Biochemist: The target is a DUF4913 domain-containing protein.

Target sequence: MDPSLTGEEYEAVQAAVGEVTRRRVDGTGRTLNSLLHAWAGLVAEVEVGYGWCAAEFSHDRWCRTTLGQVWPLLPARVREMRQPMLDALDDRFRAATVAWPEQELRVAPWWTLRIPRRLAPESEEGVSDHGWPWGWDMMPFPRPDEVEIVDQACEPGV

Starting minibinder: SSEFFRLFYEELKKYGKEEKRKILLFFMKAMELIDPDEIESLNEEEQKELILEIIEMFKELEKKQ

Backbone model:
């Protein structure tokens, strides 16, 4: 529990997260802090070099989509207290990724149409005809010049 | 989660190159909407069933075109 939140604020935050995730607030479900930590973890991983397939990258962004749904439901004071952290993480994610080429006019959350600048595949299979590593070779466009393939990221904590 | 994606890629082996591409793009969209904890709570058989359900959803949408 954040020591700066009142009991009413804490309960309102947990209710908002529970409503969005459709889970009980009983210590086994998501919390605002756990969602922020998941987002921070993905951001850090992408900055180093993302080592998983495109489908897994989409799945890893679920926490940010959930934060987007929770954010307007937060008590105003809580949102104001947490906004600088979210903004900083978002700025880092934008810097570590590029948008899909030729984005559609249709609105999607800005984070859903991003590609890591640094892809660190485990496989030695080489690259596709369009320059993608394994797990990304079905993307509907060639690998942008801004996206590089790097040495596999080190184990966490190395 | 990497076990789940391994199961997905094994299932994709049943399809030709063009269909694999379409299924993968649809699957990517679906993955943005599924809580990772829901996947983690599933055993291997249930994970395989979920993968097949997502692929079937793709096939149903493709028929409407």
């Amino acid at each position: 529990m954040d020591p700066s939140l009142t009991g009413e604020e804490y309960e309102a935050v947990q209710a908002a997260v529970g409503e969005v995730t459709r889970r009980r607030v009983d210590g086994t479900g998501r919390t605002l802090n756990s969602l922020l930590h998941a987002w921070a973890g993905l951001v850090a991983e992408v900055e180093v070099g993302y080592g998983w397939c495109a489908a897994e990258f989409s799945h890893d962004r679920w926490c940010r989509t959930t934060l987007g749904q929770v954010w307007p439901l937060l008590p105003a004071r809580v949102r104001e207290m947490r906004q600088p952290m979210l903004d900083a993480l978002d700025d880092r994610f934008r810097a570590a990724t590029v948008a899909w080429p030729e984005q559609e006019l249709r609105v999607a959350p800005w984070w859903t149409l991003r590609i890591p600048r640094r892809l660190a595949p485990e496989s030695e299979e080489g690259v596709s005809d369009h320059g993608w590593p394994w797990g990304w070779d079905m993307m509907p466009f060639p690998r942008p010049d801004e996206v590089e393939i790097v040495d596999q990221a080190c184990e966490p904590g190395v | 989660s990497s076990e789940f994606f391994r199961l997905f890629y094994e299932e994709l082996k049943k399809y030709g190159k063009e269909e694999k591409r379409k299924i993968l793009l649809f699957f990517m969209k679906a993955m943005e909407l599924i809580d990772p904890d829901e996947i983690e709570s599933l055993n291997e058989e249930e994970q395989k069933e979920l993968i097949l359900e997502i692929i079937e959803m793709f096939k149903e949408l493709e028929k409407k075109q």

Structural biologist: All structures and binding outcomes here are computed predictions, with no affinity measurements behind them.

Biochemist: What happens with E10K/L42M, in the binder's first helix and a loop?

Structural biologist: Predicted affinity is about the same, so the starting design remains the baseline. Neither position makes steady contact with the target before or after replacement.

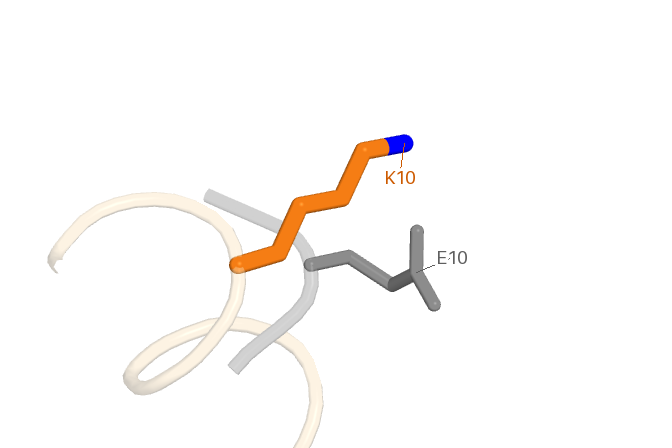
E10K, with no target residue near enough to draw; close-ups show old side chains in gray, new ones in orange and target residues in blue. Each close-up shows one of several predicted models, with close polar atoms joined by dashes; the discussion ignores those that don't recur across predictions.

Biochemist: And M28S/M31Q, in the second helix?

Structural biologist: This mutant comes out far behind in the prediction. Binder Met28 rests against target Ala54 and Ala55, whereas serine only grazes Ser58, Arg61 and Thr112. Binder Gln31 hydrogen-bonds to target His59 but loses methionine's contact with Ser58. Lost nonpolar packing is a likely cause, though neither replacement can be singled out.

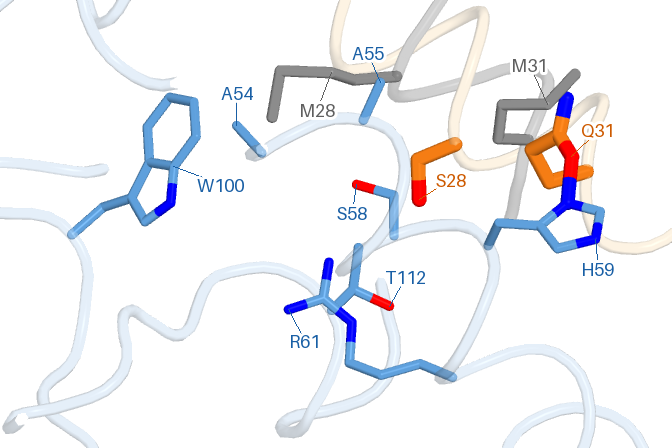
M28S/M31Q with target Ala54, Ala55, Ser58 and His59.

Biochemist: What about D37E, in the third helix?

Structural biologist: It ties with the baseline in silico. Either acid forms a salt bridge with target Arg30, suggesting that this pairing tolerates the extra length.

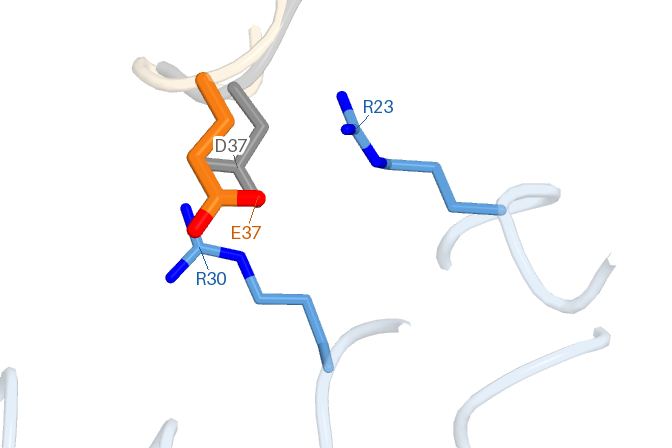
D37E with target Arg23 and Arg30.

Biochemist: E32Q removes a charge from the second helix. How does it fare?

Structural biologist: Predicted affinity holds roughly steady. Glutamine stays against target Ser58 and Thr112, trading the salt bridge with Arg61 for hydrogen bonds to Ser58 and Thr65, which may compensate.

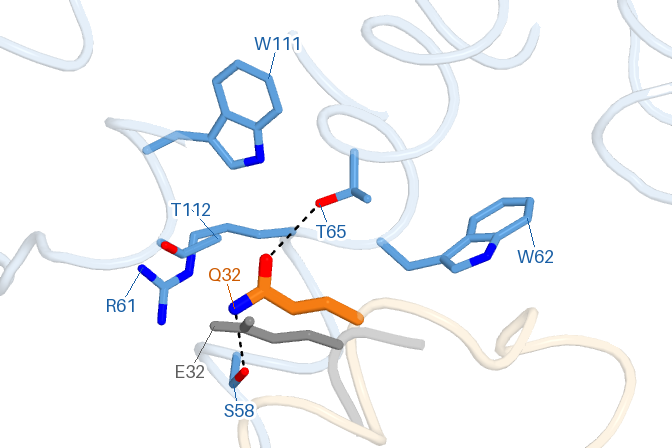
E32Q with target Ser58, Arg61, Thr65 and Thr112.

Biochemist: And P36K, at the start of the third helix?

Structural biologist: It underperforms heavily in silico. Binder Pro36 nestles against target His59 and Trp62. Lysine retains His59 and forms a salt bridge with target Asp60, but loses Trp62. Apparently a charge pair cannot replace proline's compact fit against the aromatic rings.

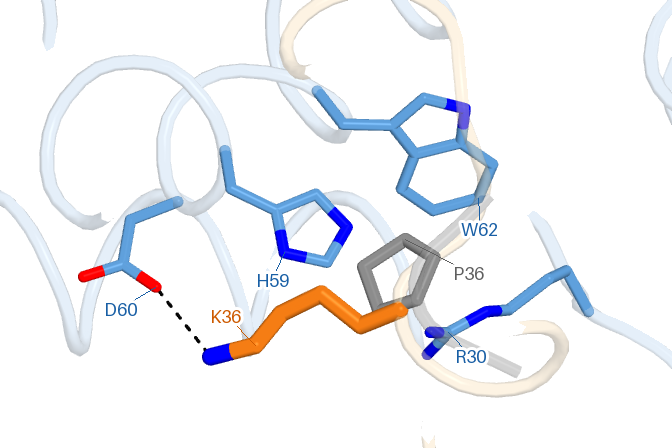
P36K with target His59, Asp60 and Trp62.

Biochemist: What does R21M/K29L do in the second helix?

Structural biologist: The prediction is essentially unchanged. Binder Arg21 only brushes target Met138, while methionine settles against Pro140. Binder Leu29 reaches target Leu105, where lysine has no steady partner. The added nonpolar contacts bring no evident benefit.

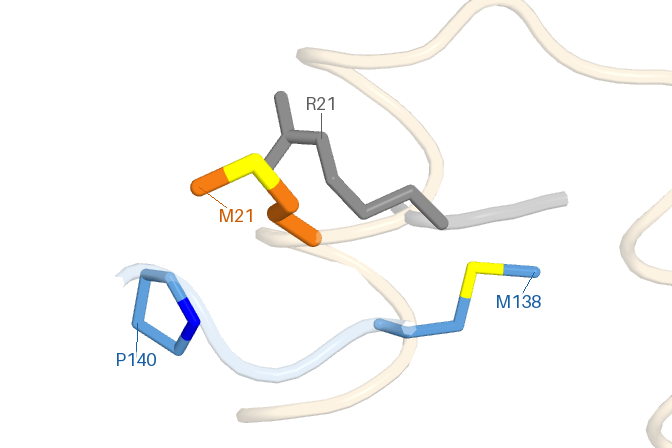
R21M with target Met138 and Pro140.

Biochemist: And M28V/M31T, in the same helix?

Structural biologist: Predicted affinity is much lower. Binder Val28 meets target Ala55 and Ser58 but misses Ala54, while binder Thr31 gains a backbone hydrogen bond to target His59 and loses Ser58. Binder Phe27 also leaves target Ala55. Short, branched side chains probably lack methionine's reach, and generally suit helices less well.

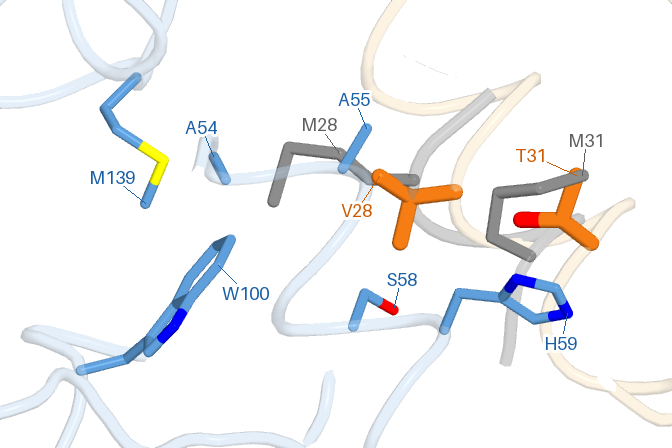
M28V/M31T with target Ala54, Ala55, Ser58 and His59.

Biochemist: How about S1P, at the binder's N-terminus?

Structural biologist: It comes out level in the prediction. Serine's hydrogen bond to target Glu56 gives way to proline lying against Trp52 and Trp134, perhaps an even exchange.

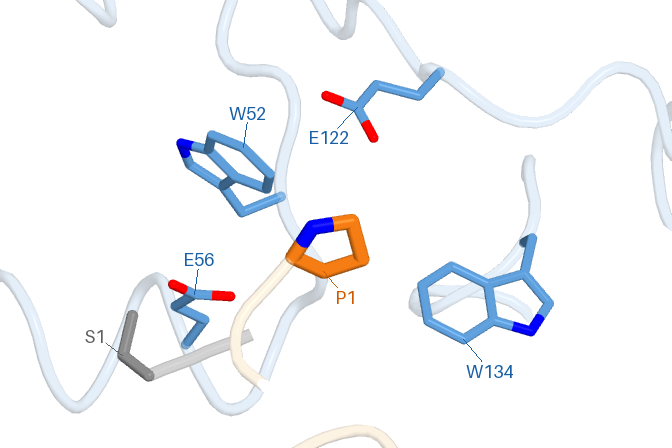
S1P with target Trp52, Glu56 and Trp134, the old binder overlaid on the new pose.

Biochemist: What about R21L, in the second helix?

Structural biologist: It comes out ahead in the prediction and becomes the baseline. Leucine rests on target Pro140, replacing arginine's faint contact with Met138. Elsewhere, binder Tyr9 reaches target Ala55, and binder Glu32 hydrogen-bonds to target Thr112. Methionine also reaches Pro140 in R21M/K29L, so that contact alone may not explain the gain.

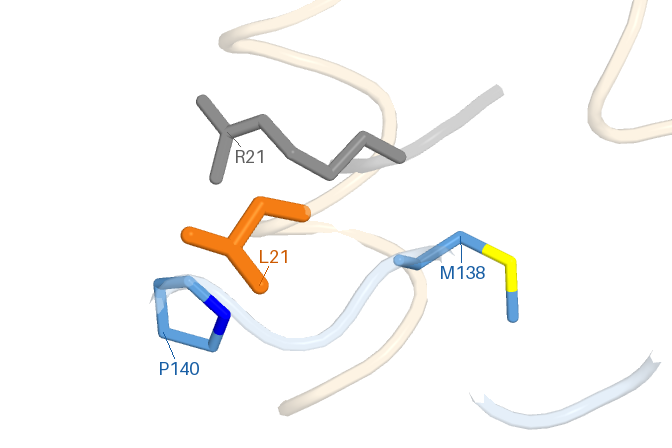
R21L with target Met138 and Pro140.

Biochemist: And E32N, farther along that helix?

Structural biologist: Predicted affinity is higher, making R21L/E32N the baseline. Asparagine gives up the salt bridge with target Arg61 and the hydrogen bond to Thr112, bonding instead to Thr65 and the Ser58 backbone. Since glutamine at this position brings no gain in the starting design, the shorter amide may place its polar groups more suitably.

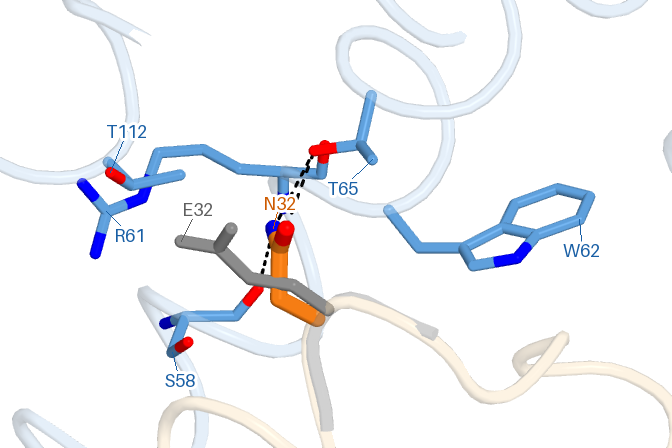
E32N with target Ser58, Arg61, Thr65 and Thr112.

Biochemist: How does F5L/L24M fare, across the first and second helices?

Structural biologist: It underperforms in silico. Binder Phe5 spans target Cys53, Ala55, Glu56 and His59, of which leucine keeps only Glu56, and binder Tyr9 loses contacts too. Either residue at binder position 24 meets target Met138. That points toward the missing aromatic ring, without isolating it.

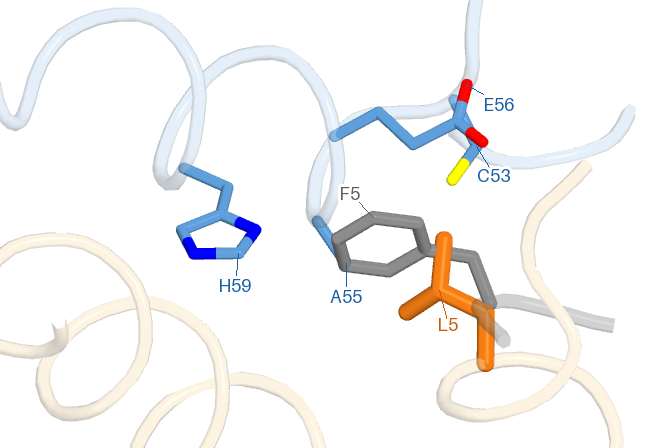
F5L with target Cys53, Ala55, Glu56 and His59.

Biochemist: And L12F/E38K, in the first and third helices?

Structural biologist: This mutant comes out behind in the prediction. Phenylalanine touches target Met138 as leucine does, and binder position 38 has no steady partner either way. Binder Tyr9 loses target Ala55, but the contacts offer no clear explanation.

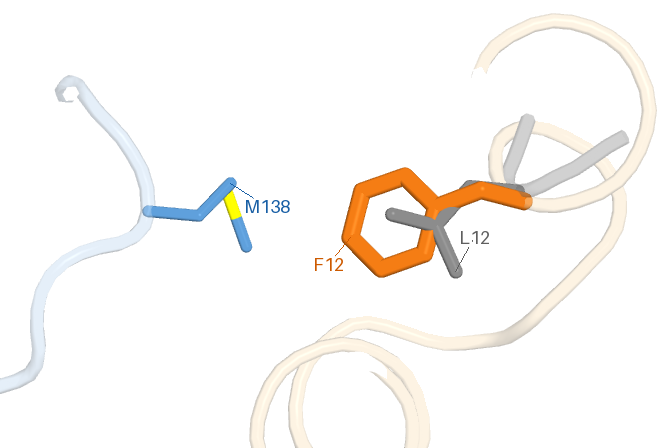
L12F with target Met138.

Biochemist: What does M28Q do in the second helix?

Structural biologist: Predicted affinity is far lower. Glutamine keeps contact with target Ser58 but loses Ala54, Ala55 and the backbone hydrogen bond to Ser58. Being nearly as long as methionine, it suggests that reach alone is not enough: the alanine methyl groups seem to need a nonpolar partner.

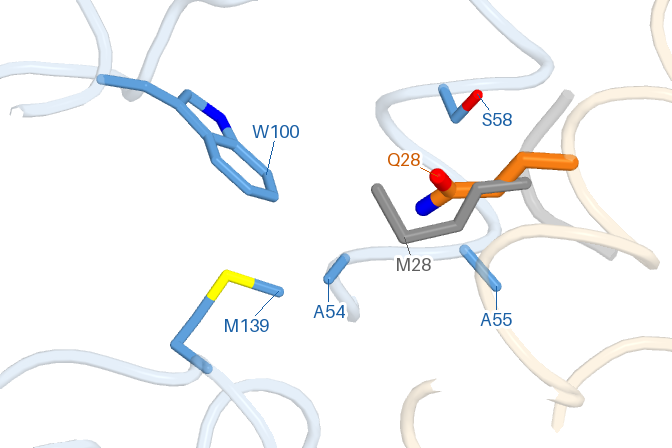
M28Q with target Ala54, Ala55 and Ser58.

Biochemist: And M31T alone, a turn away?

Structural biologist: It falls far behind in the prediction. Threonine still touches target His59, but binder Met28 loses target Ala54, and binder Asp35 loses a salt bridge with target Arg23. Methionine may help seat the neighboring parts of the binder.

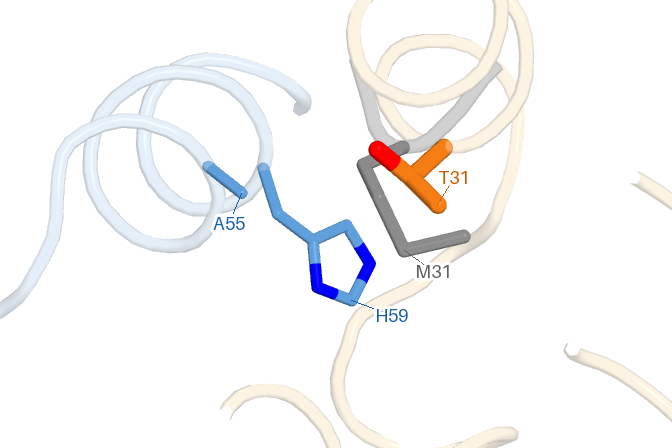
M31T with target Ala55 and His59.

Biochemist: What about P36F, in the third helix?

Structural biologist: It underperforms by a wide margin in silico. Like lysine, phenylalanine keeps target His59 and loses Trp62. Being nonpolar is apparently not enough; proline's shape or backbone rigidity probably matters.

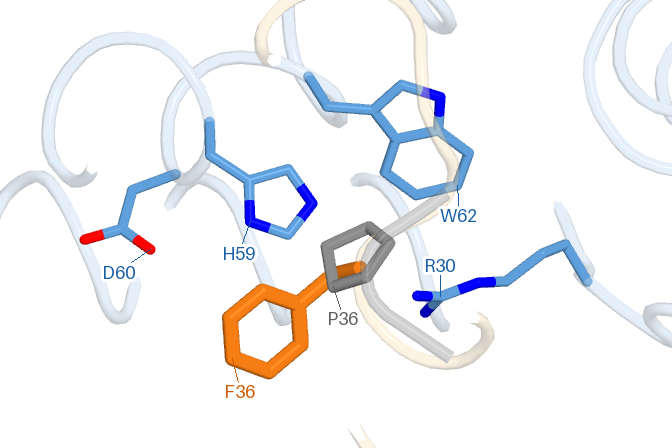
P36F with target His59 and Trp62.

Biochemist: How does K20Q/L21R fare, restoring the second helix's original arginine?

Structural biologist: It outperforms in silico, and the baseline becomes K20Q/E32N. Glutamine contacts target Met138 as lysine does. Arginine only skims target His130, Met138, Met139 and Pro140, while binder Leu25 takes up Pro140 and binder Phe8 reaches target Ala55. The contacts give no clear cause, but leucine at binder position 21 appears dispensable here.

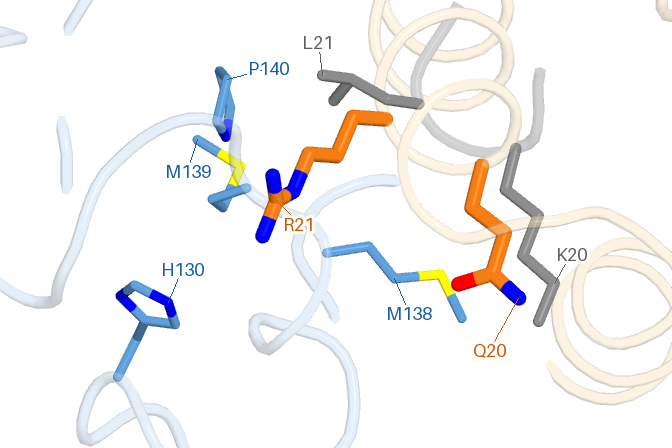
K20Q/L21R with target His130, Met138, Met139 and Pro140.

Biochemist: And S1R/Q20Y, at the N-terminus and in the second helix?

Structural biologist: Predicted affinity is sharply lower. Arginine preserves serine's contact with target Trp52, while tyrosine leaves target Met138 and scarcely reaches Asp137. Binder Met28 also loses target Met139. Disturbing that methionine patch may be responsible, though either replacement could contribute.

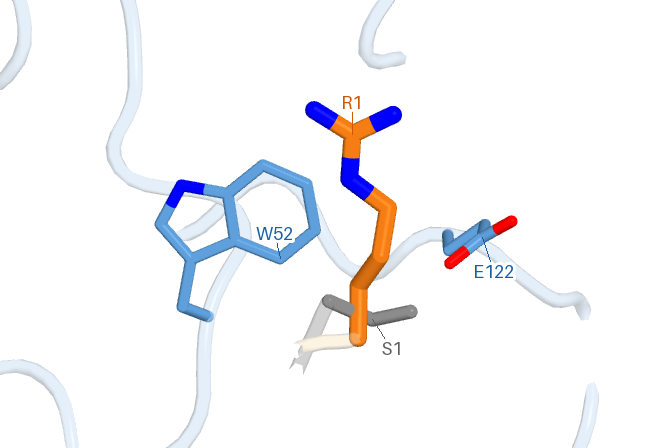
S1R with target Trp52 and Glu122.

Biochemist: What about F27Y/D37W, in the second and third helices?

Structural biologist: The prediction puts it far behind. Binder Tyr27 keeps target Ala55 and adds a hydrogen bond to His59. Binder Trp37 lies along target Arg24, Gly29 and Arg30 but cannot form aspartate's salt bridge. Binder Tyr9 and Leu12 also lose target Met138. The missing charge is a plausible cause, though not isolated.

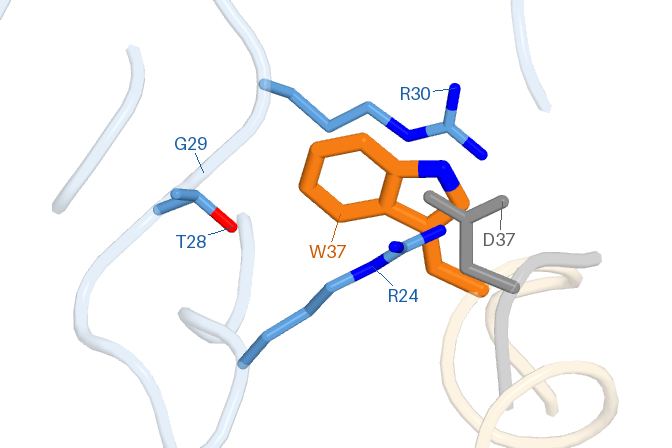
D37W with target Arg24, Thr28, Gly29 and Arg30.

Biochemist: And L25V/K29I, in the second helix?

Structural biologist: It roughly matches the baseline in silico and is not carried forward. Valine keeps target Pro140 but loses Trp100, and isoleucine, like lysine, merely grazes target Ser58. Both positions seem to tolerate some change.

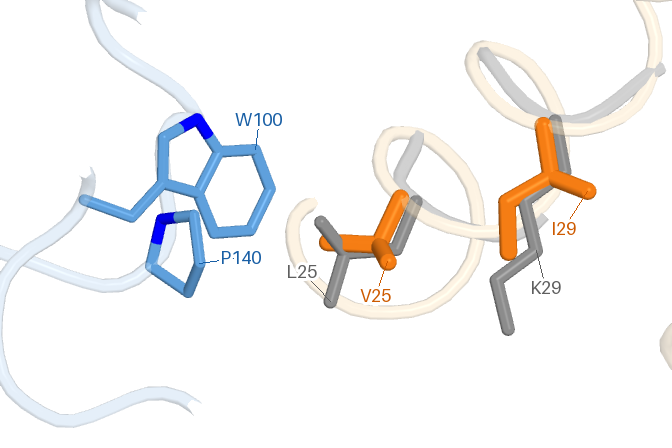
L25V/K29I with target Trp100 and Pro140.

Biochemist: Which design is best overall?

Structural biologist: K20Q/E32N, which comes out far ahead of the start in the prediction, with a confidently modelled interface.

Its sequence: SSEFFRLFYEELKKYGKEEQRKILLFFMKAMNLIDPDEIESLNEEEQKELILEIIEMFKELEKKQ

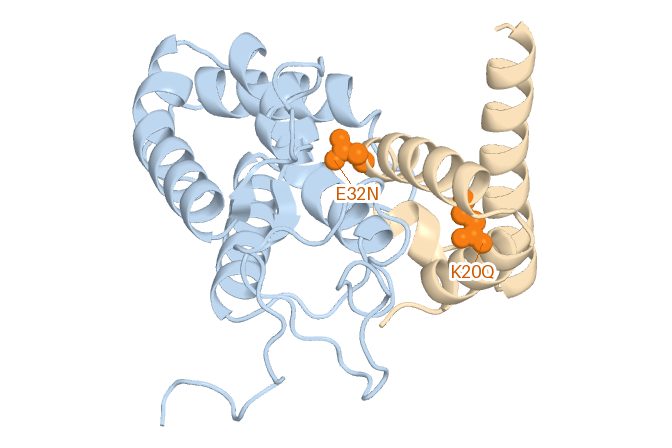
The final complex, with the target pale blue, the binder pale orange and the K20Q/E32N side chains as orange spheres.

Biochemist: So what does this target want from a binder?

Structural biologist: The predictions favor a closely fitted nonpolar core: binder Phe5, Phe27, Met28 and Met31 over the target stretch from Cys53 to His59, and binder Pro36 against target His59 and Trp62. Binder Tyr9, Leu12, Gln20, Leu24 and Leu25 cover the target patch from Met138 to Pro140. Among polar contacts, the predictions favor a short amide at binder position 32, bonding to target Ser58 and Thr65, and probably an acid at binder position 37, facing target Arg30.

They disfavor polar or short, branched replacements for binder Met28 and Met31, and large side chains in place of Pro36. Less certainly, because these replacements come in pairs, they also argue against removing the binder's ring at position 5 or putting bulky aromatics at positions 20 and 37.